# Side-chain edits in a nanobody against a SpoIIAA-like protein

Target, a SpoIIAA-like protein from Flexibacter flexilis DSM 6793: MSQFKVSYDQEHFFIRAETVGFLSHEMYAEGWAQVVQLFEKHPACHRLLIVVIDGKIIPTENQHVFVDDFLPKIQTVMHGRTLKYARVIHGDLFNKISTQNLYKQIQDRLPNVTLKDFDAEENAIEWLDQL

Starting nanobody (VHH): QVKLEESGGGLVQAGGSLRLSCAASGSASGIASNGWFRQAPGKEREFVADIIIPKGRIYYADSVKGRFTIYRDNYKNTVYLQMNSLKPEDTAVYYCNAYDRSSDESYWGQGTQVTVSS

The predicted pose of the binder on its target:
Amino acid sequence: MSQFKVSYDQEHFFIRAETVGFLSHEMYAEGWAQVVQLFEKHPACHRLLIVVIDGKIIPTENQHVFVDDFLPKIQTVMHGRTLKYARVIHGDLFNKISTQNLYKQIQDRLPNVTLKDFDAEENAIEWLDQL
Amino acid sequence: QVKLEESGGGLVQAGGSLRLSCAASGSASGIASNGWFRQAPGKEREFVADIIIPKGRIYYADSVKGRFTIYRDNYKNTVYLQMNSLKPEDTAVYYCNAYDRSSDESYWGQGTQVTVSS
């Protein structure tokens, strides 16, 4: 079963995206479009949590659409703030390799991002709550 | 429905101070956060400050840190932005924002002009 679910956490004021399994190009692009839409709806929000469950390879096409299409849109909705980006990644070897490739591309394209990986969602949420 | 009204803008000399107010009316009891944004001519809107209710967590843009203070009067449903040591580059229209938890919607004020002369 493949999923890309996006929601806004009203208690801790961050956007949460959860992915399960392999994501088709359409599902991946649609999910990130929803993330952008939530940032637009919550203009004071600059915090994002990604939780990957049973993660599979992120194809090069998906990596390119994220970097070329969605990173610029995310930068715009930050309104000059630094994005606080937490990740909790549970996936196979190829998922971990492709998320590491994305990590580098995020750092290269978004100079105003603080990205951190966690083993547990609890620790990620605690970190997102800090200044 | 939440309605926001900014006030307190105006013309001030560099080094001066202003206090902006943003009063919330309507069904305002569910407001969970307030923020201030600003937009200078020819520039994109930028974040200034926010405050999370009721925890009181506050975040400032680096450009205003130490000069501006955001605070809230919960009885009046009003958020304030005290702006000290104003600079010409602070000239902008300032917009109040509120997030209402019960409606899961964000609301914007109409904006108030702040002009800082040298």
């Amino acid at each position: 079963m493949s999923q890309f679910k996006v929601s806004y956490d009203q208690e801790h004021f961050f956007i949460r995206a959860e992915t399960v399994g392999f994501l088709s190009h359409e599902m991946y692009a649609e999910g990130w479009a929803q993330v952008v839409q939530l940032f637009e709806k919550h203009p004071a929000c600059h915090r994002l949590l990604i939780v990957v469950i049973d993660g599979k390879i992120i194809p090069t096409e998906n990596q390119h659409v994220f970097v070329d299409d969605f990173l610029p849109k995310i930068q715009t909705v930050m309104h000059g703030r630094t994005l606080k980006y937490a990740r909790v990644i549970h996936g196979d070897l190829f998922n971990k390799i492709s998320t590491q490739n994305l990590y580098k591309q995020i750092q290269d394209r978004l100079p105003n991002v603080t990205l951190k990986d966690f083993d547990a969602e609890e620790n990620a949420i605690e970190w997102l709550d800090q200044l | 429905q939440v309605k926001l009204e900014e006030s307190g803008g105006g013309l001030v000399q560099a080094g001066g101070s202003l206090r902006l107010s943003c009063a919330a009316s309507g069904s305002a009891s569910g407001i969970a956060s307030n923020g201030w944004f600003r937009q200078a001519p020819g520039k994109e809107r930028e974040f200034v400050a926010d405050i999370i209710i009721p925890k009181g967590r506050i975040y400032y843009a680096d450009s205003v840190k130490g000069r501006f203070t955001i605070y809230r009067d919960n009885y009046k449903n009003t958020v304030y932005l005290q702006m000290n040591s104003l600079k010409p580059e602070d000239t902008a229209v300032y917009y109040c924002n509120a997030y209402d938890r019960s409606s899961d919607e964000s609301y914007w004020g109409q904006g108030t002009q702040v002009t800082v002369s040298s």

The site combined the target's Tyr8–Phe13 segment, its Lys41–Arg47 stretch, a loop bearing His79 and Arg81, and the chain end at Asp129 and Leu131. The nanobody met it with its three CDR loops and part of its framework. Numbering is sequential along each chain and follows no antibody scheme. All structures and binding effects here came from computation, and none was measured.

## 1. R57K

R57K, in CDR2, strengthened predicted binding. Arginine had hydrogen-bonded to the backbone of target Asp129 and rested against Leu131, but lay near the like-charged target Arg47. The shorter lysine kept the bond and the Leu131 contact without that close approach, probably easing repulsion. This became the best design so far.

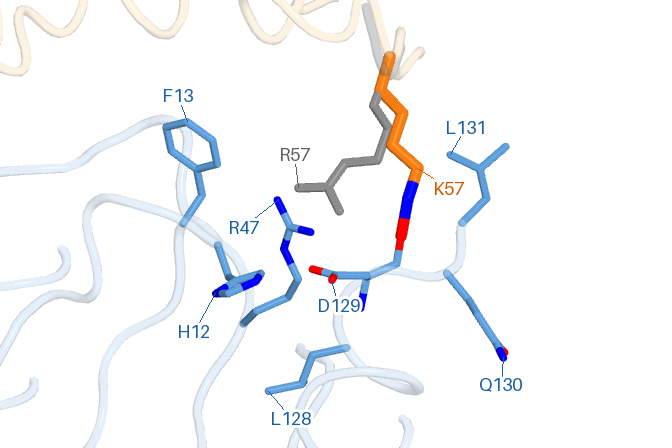
R57K near target Arg47, Asp129 and Leu131, with the old side chain gray, the new one orange and target residues blue. Dashes in these pictures mark polar contacts in a single prediction; the text counts only contacts that most of the models share.

## 2. D50L

Predicted binding was far weaker with D50L. The CDR2 aspartate had only grazed target Ala44, and the leucine variant could not be placed reliably. So slight a contact did not explain the loss.

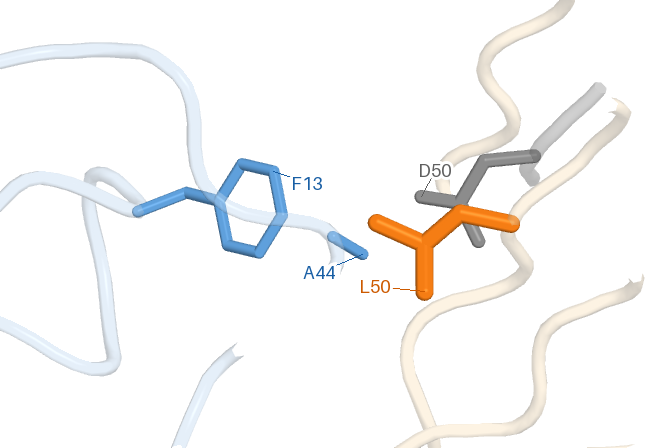
D50L with target Phe13 and Ala44.

## 3. D104Y

D104Y, in CDR3, greatly weakened predicted binding. Aspartate had hydrogen-bonded to target Gln10 and held target Lys41 through a salt bridge and a backbone hydrogen bond. No dependable binding mode emerged with tyrosine, which is bulkier and cannot supply the negative charge.

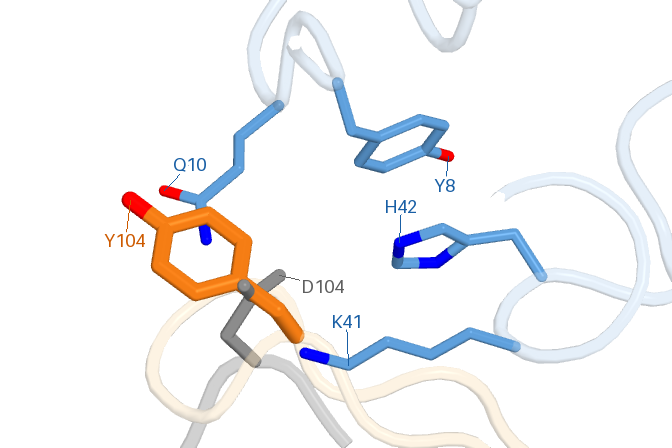
D104Y laid onto the earlier design's pose, with target Gln10 and Lys41.

## 4. E105L

With E105L, predicted binding was weaker. Both side chains at this CDR3 position merely brushed target Lys41, while binder Phe37 lost contact with target Ala44. Removing a negative charge near the lysine may have mattered, but the contacts did not settle the cause.

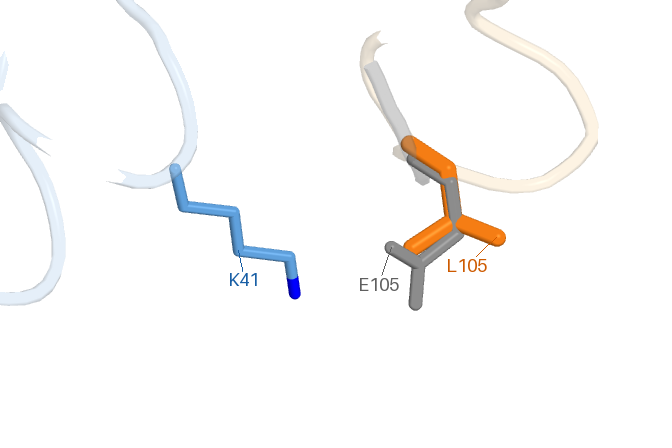
E105L beside target Lys41.

## 5. R101K

R101K, also in CDR3, gave weaker predicted binding. Lysine still lay against target Gln10 but lost the hydrogen bonding arginine had made with it. Binder Asp104 also lost its bond to Gln10, and binder Tyr99 its contact with target Phe13. Positive charge alone seemed insufficient here.

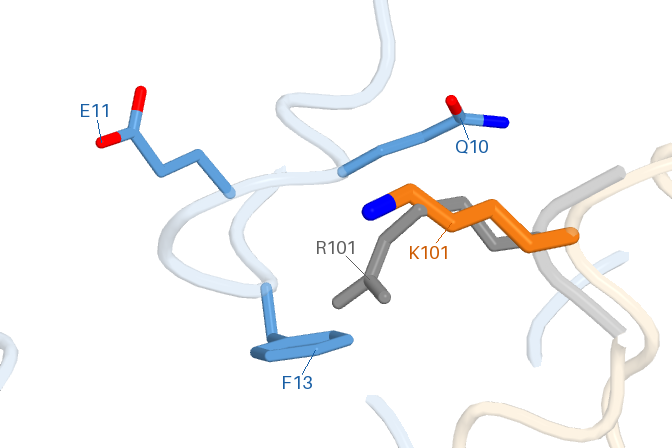
R101K with target Gln10, Glu11 and Phe13.

## 6. K57F

K57F weakened predicted binding. Phenylalanine gave up lysine's hydrogen bond to target Asp129 and its contact with Leu131, and found no lasting replacement. Binder Phe37 also left target Ala44. Hydrophobicity alone apparently did not secure contact with the nearby leucine.

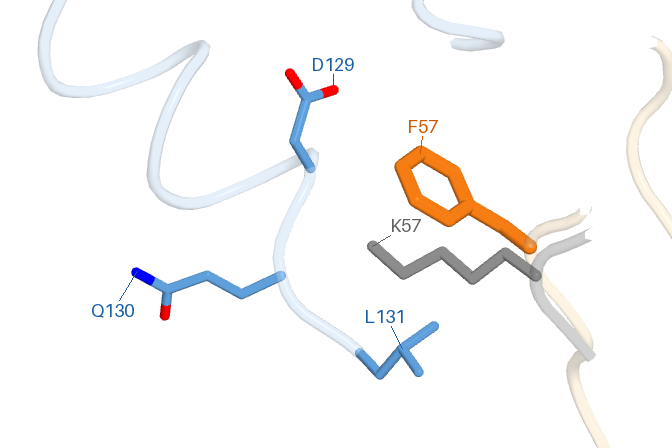
K57F near target Asp129 and Leu131.

## 7. N97F

N97F left predicted binding about the same and was not kept. The CDR3 asparagine had skimmed target Pro43. Phenylalanine instead settled against target Ala44, but binder Phe37 lost that same partner, so the contact may simply have passed between rings.

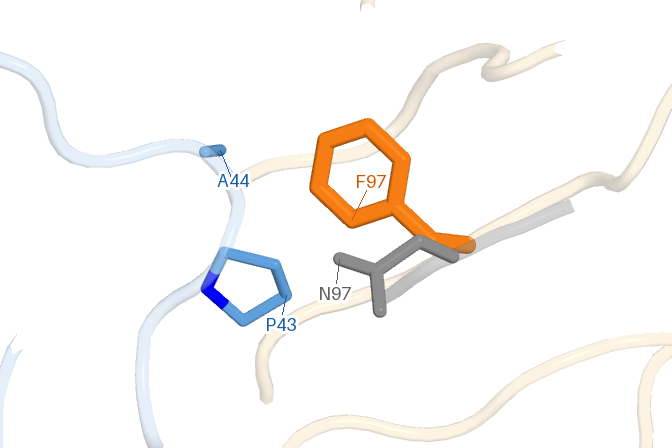
N97F with target Pro43 and Ala44.

## 8. Y99T

Predicted binding became much weaker with Y99T. The CDR3 tyrosine had nestled among target Tyr8, Phe13 and His42 while hydrogen-bonding to Gln10. The threonine variant's position on the target was uncertain. Threonine retains a hydroxyl, but presumably lacked the ring and reach this aromatic patch called for.

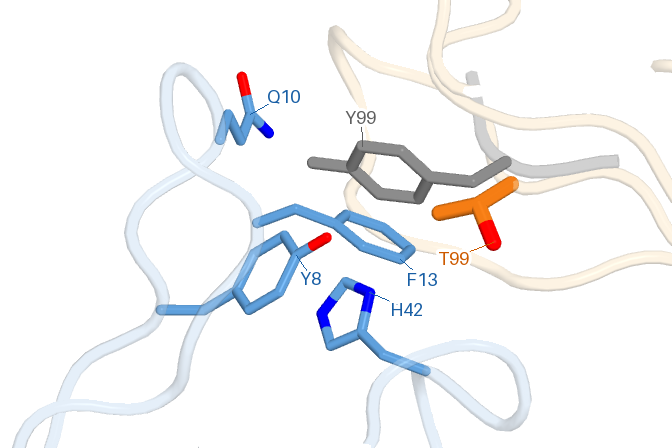
Y99T among target Tyr8, Gln10, Phe13 and His42.

## 9. S106Y

S106Y made predicted binding far weaker. The CDR3 serine had hydrogen-bonded to the backbone of target Lys41 and touched Pro43. Tyrosine yielded no trustworthy complex, perhaps because a large ring could not fit where a small hydroxyl had approached the target's main chain.

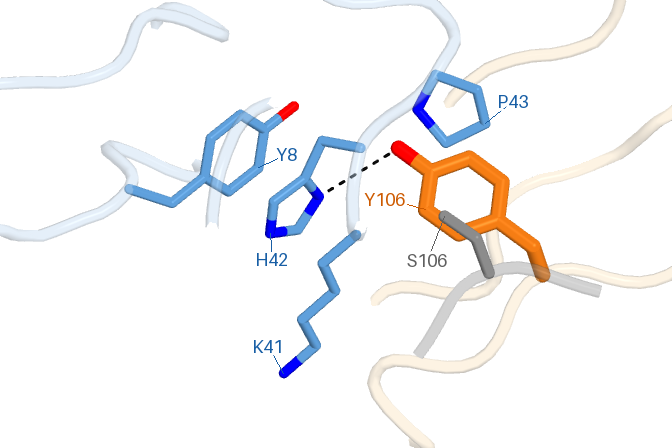
S106Y with target Lys41, His42 and Pro43.

## 10. Y99D

Y99D resulted in much weaker predicted binding. Aspartate hydrogen-bonded to target His42 but lost tyrosine's aromatic packing and its bond to Gln10. Binder Arg101 also loosened its hold on target Gln10. A new backbone bond between binder Ser106 and target Lys41 apparently could not compensate.

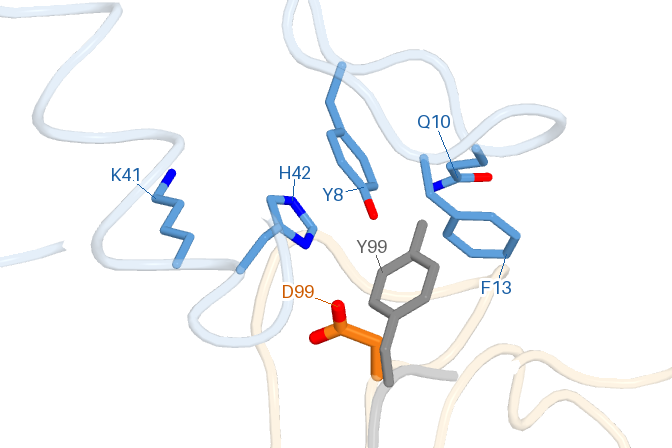
Y99D among target Tyr8, Gln10, Phe13 and His42.

## 11. R101G

With R101G, predicted binding was greatly weakened. Glycine removed the side chain that had lain along target Gln10 and bonded to its backbone, and no reliable arrangement was found. Added flexibility in CDR3 may have compounded the loss.

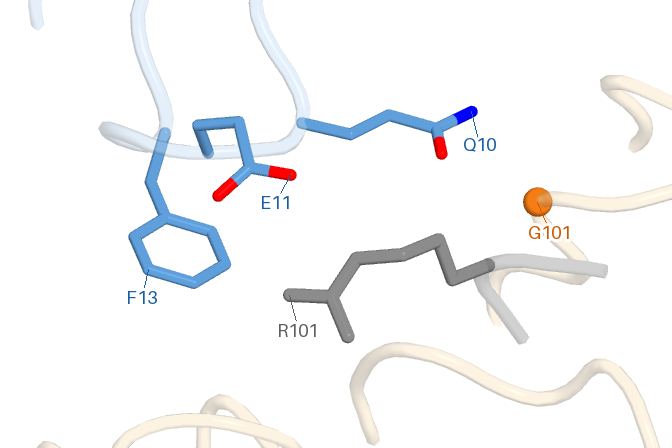
R101G with target Gln10, Glu11 and Phe13.

## 12. K57Q

Predicted binding was essentially unchanged by K57Q, and lysine stayed. Glutamine maintained neither the bond to target Asp129 nor the contact with Leu131. Those interactions therefore seemed dispensable, and their loss alone could not explain the phenylalanine result.

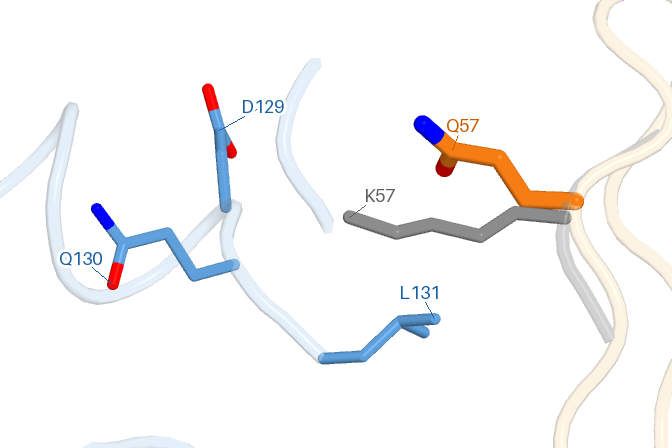
K57Q near target Asp129 and Leu131.

## 13. S33E

S33E, in CDR1, produced stronger predicted binding. Serine had hardly reached target Ala44, whereas glutamate hydrogen-bonded to target Tyr8 and His42, and binder Asp50 came to rest against Ala44. The longer side chain probably helped by bringing an acceptor to these polar rings. S33E joined R57K in the best design so far.

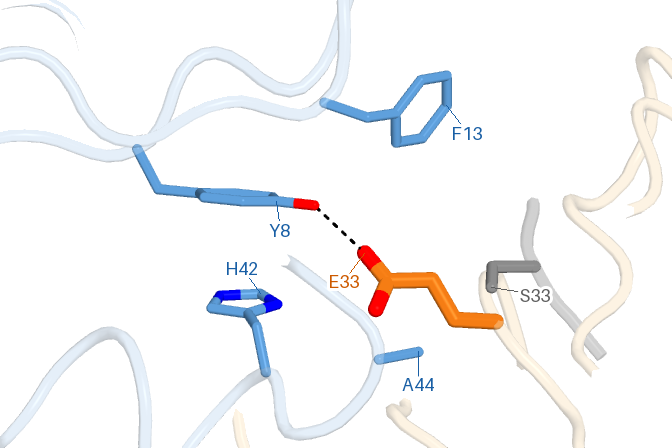
S33E with target Tyr8, His42 and Ala44.

## 14. Y99R

Y99R left predicted binding far weaker. In the updated design, tyrosine had bonded to target Gln10 and leaned on Lys41 and His42. Arginine lay against target Tyr8 and His42 without the Gln10 bond, and binder Arg101 lost its packing with Gln10. New salt bridges, from binder Lys55 and Lys57 to target Glu11 and Asp129 respectively, did not offset this. Length apparently could not replace the phenol ring.

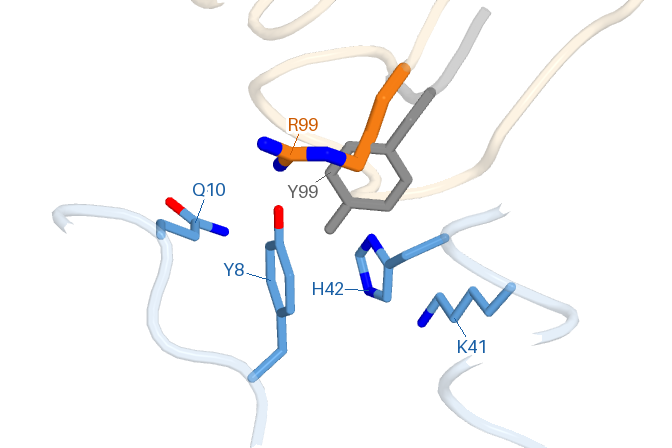
Y99R among target Tyr8, Gln10, Lys41 and His42.

## 15. K55Y

K55Y made little difference to predicted binding and was not adopted. The CDR2 lysine had hydrogen-bonded to the backbone of target Glu11, while tyrosine formed no persistent contact. That bond probably contributed little.

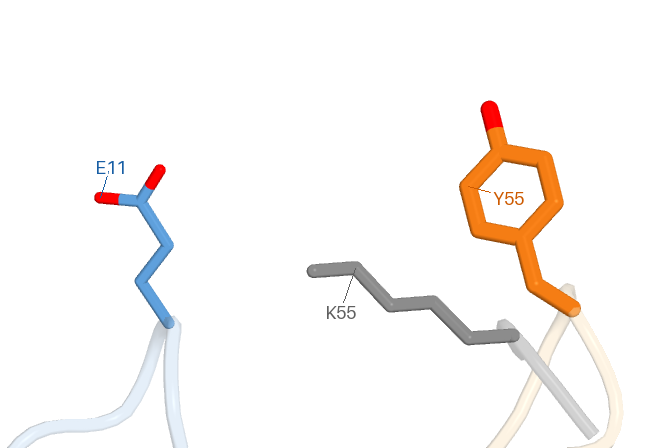
K55Y beside target Glu11.

## 16. N97K

Much weaker predicted binding followed N97K. Asparagine by then rested against target Pro43, and the lysine variant had no well-defined placement. Since the large, neutral phenylalanine had been tolerated before S33E, charge was a likelier cause than size, perhaps through repulsion from target Lys41.

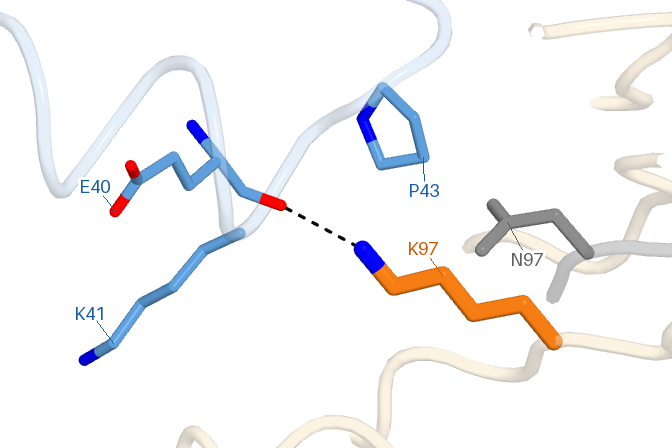
N97K with target Glu40, Lys41 and Pro43.

## 17. K57W

K57W gave stronger predicted binding. Tryptophan lost lysine's hydrogen bond but lay against both target Asp129 and Leu131, while binder Pro54 and Lys55 gained contact with target Phe13. The broad indole may have spanned a gap that phenylalanine could not, helping to seat CDR2. Tryptophan replaced lysine in the best design so far.

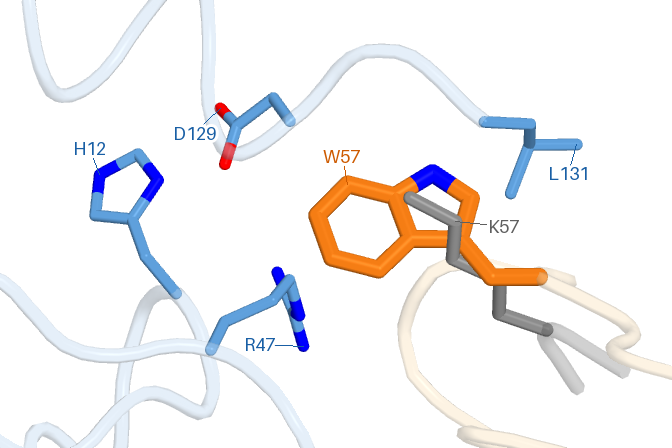
K57W near target Arg47, Asp129 and Leu131.

## 18. Y59L

With Y59L, predicted binding stayed about level, and tyrosine was retained. This CDR2 ring had contacted target His46 and Leu131, whereas leucine only grazed His46. The lost packing appeared to be of minor importance.

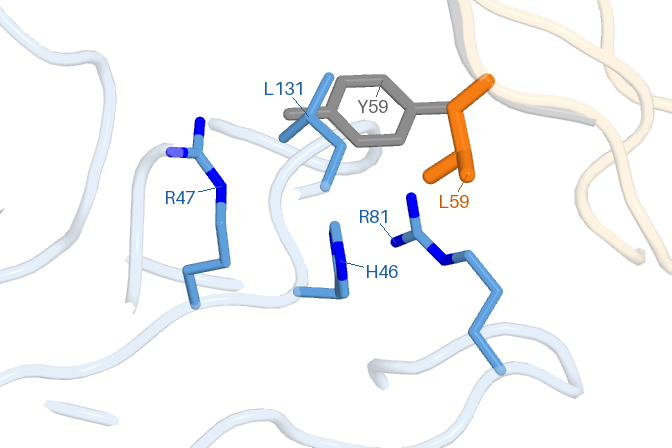
Y59L with target His46, Arg81 and Leu131.

## The final design and what the target favors

The best design overall carried S33E+R57W relative to the start, and its predicted binding was far stronger, with a confidently modelled interface.

Final nanobody: QVKLEESGGGLVQAGGSLRLSCAASGSASGIAENGWFRQAPGKEREFVADIIIPKGWIYYADSVKGRFTIYRDNYKNTVYLQMNSLKPEDTAVYYCNAYDRSSDESYWGQGTQVTVSS

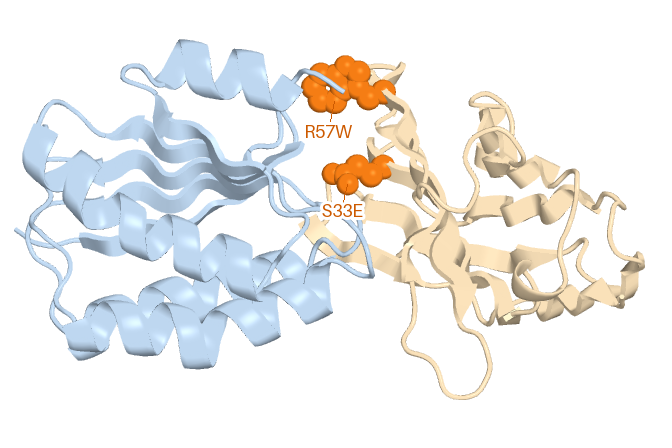
The final complex, with the target pale blue, the binder pale orange and side chains that differ from the start as orange spheres.

The predictions favored preserving the binder's CDR3: tyrosine at 99 against target Tyr8, Gln10 and His42, arginine at 101 along Gln10, and aspartate at 104 and a small serine at 106 holding Lys41. Binder Asp50 and Glu105 were preferred to leucine, for less evident reasons. Framework residues Phe37, Arg45, Phe47 and Trp108 together engaged target Pro43, Ala44, His79 and Arg81, but were never varied.

Around this core, the predictions favored glutamate at binder position 33, which in the final model bonded to target Tyr8 and touched Phe13, and tryptophan at 57 against target Asp129 and Leu131. Positions 55 and 59 each tolerated the substitution tried. The changes to avoid were replacing binder Tyr99 or Arg101, putting a bulky ring at 104 or 106, and placing lysine at 97 or arginine or phenylalanine at 57.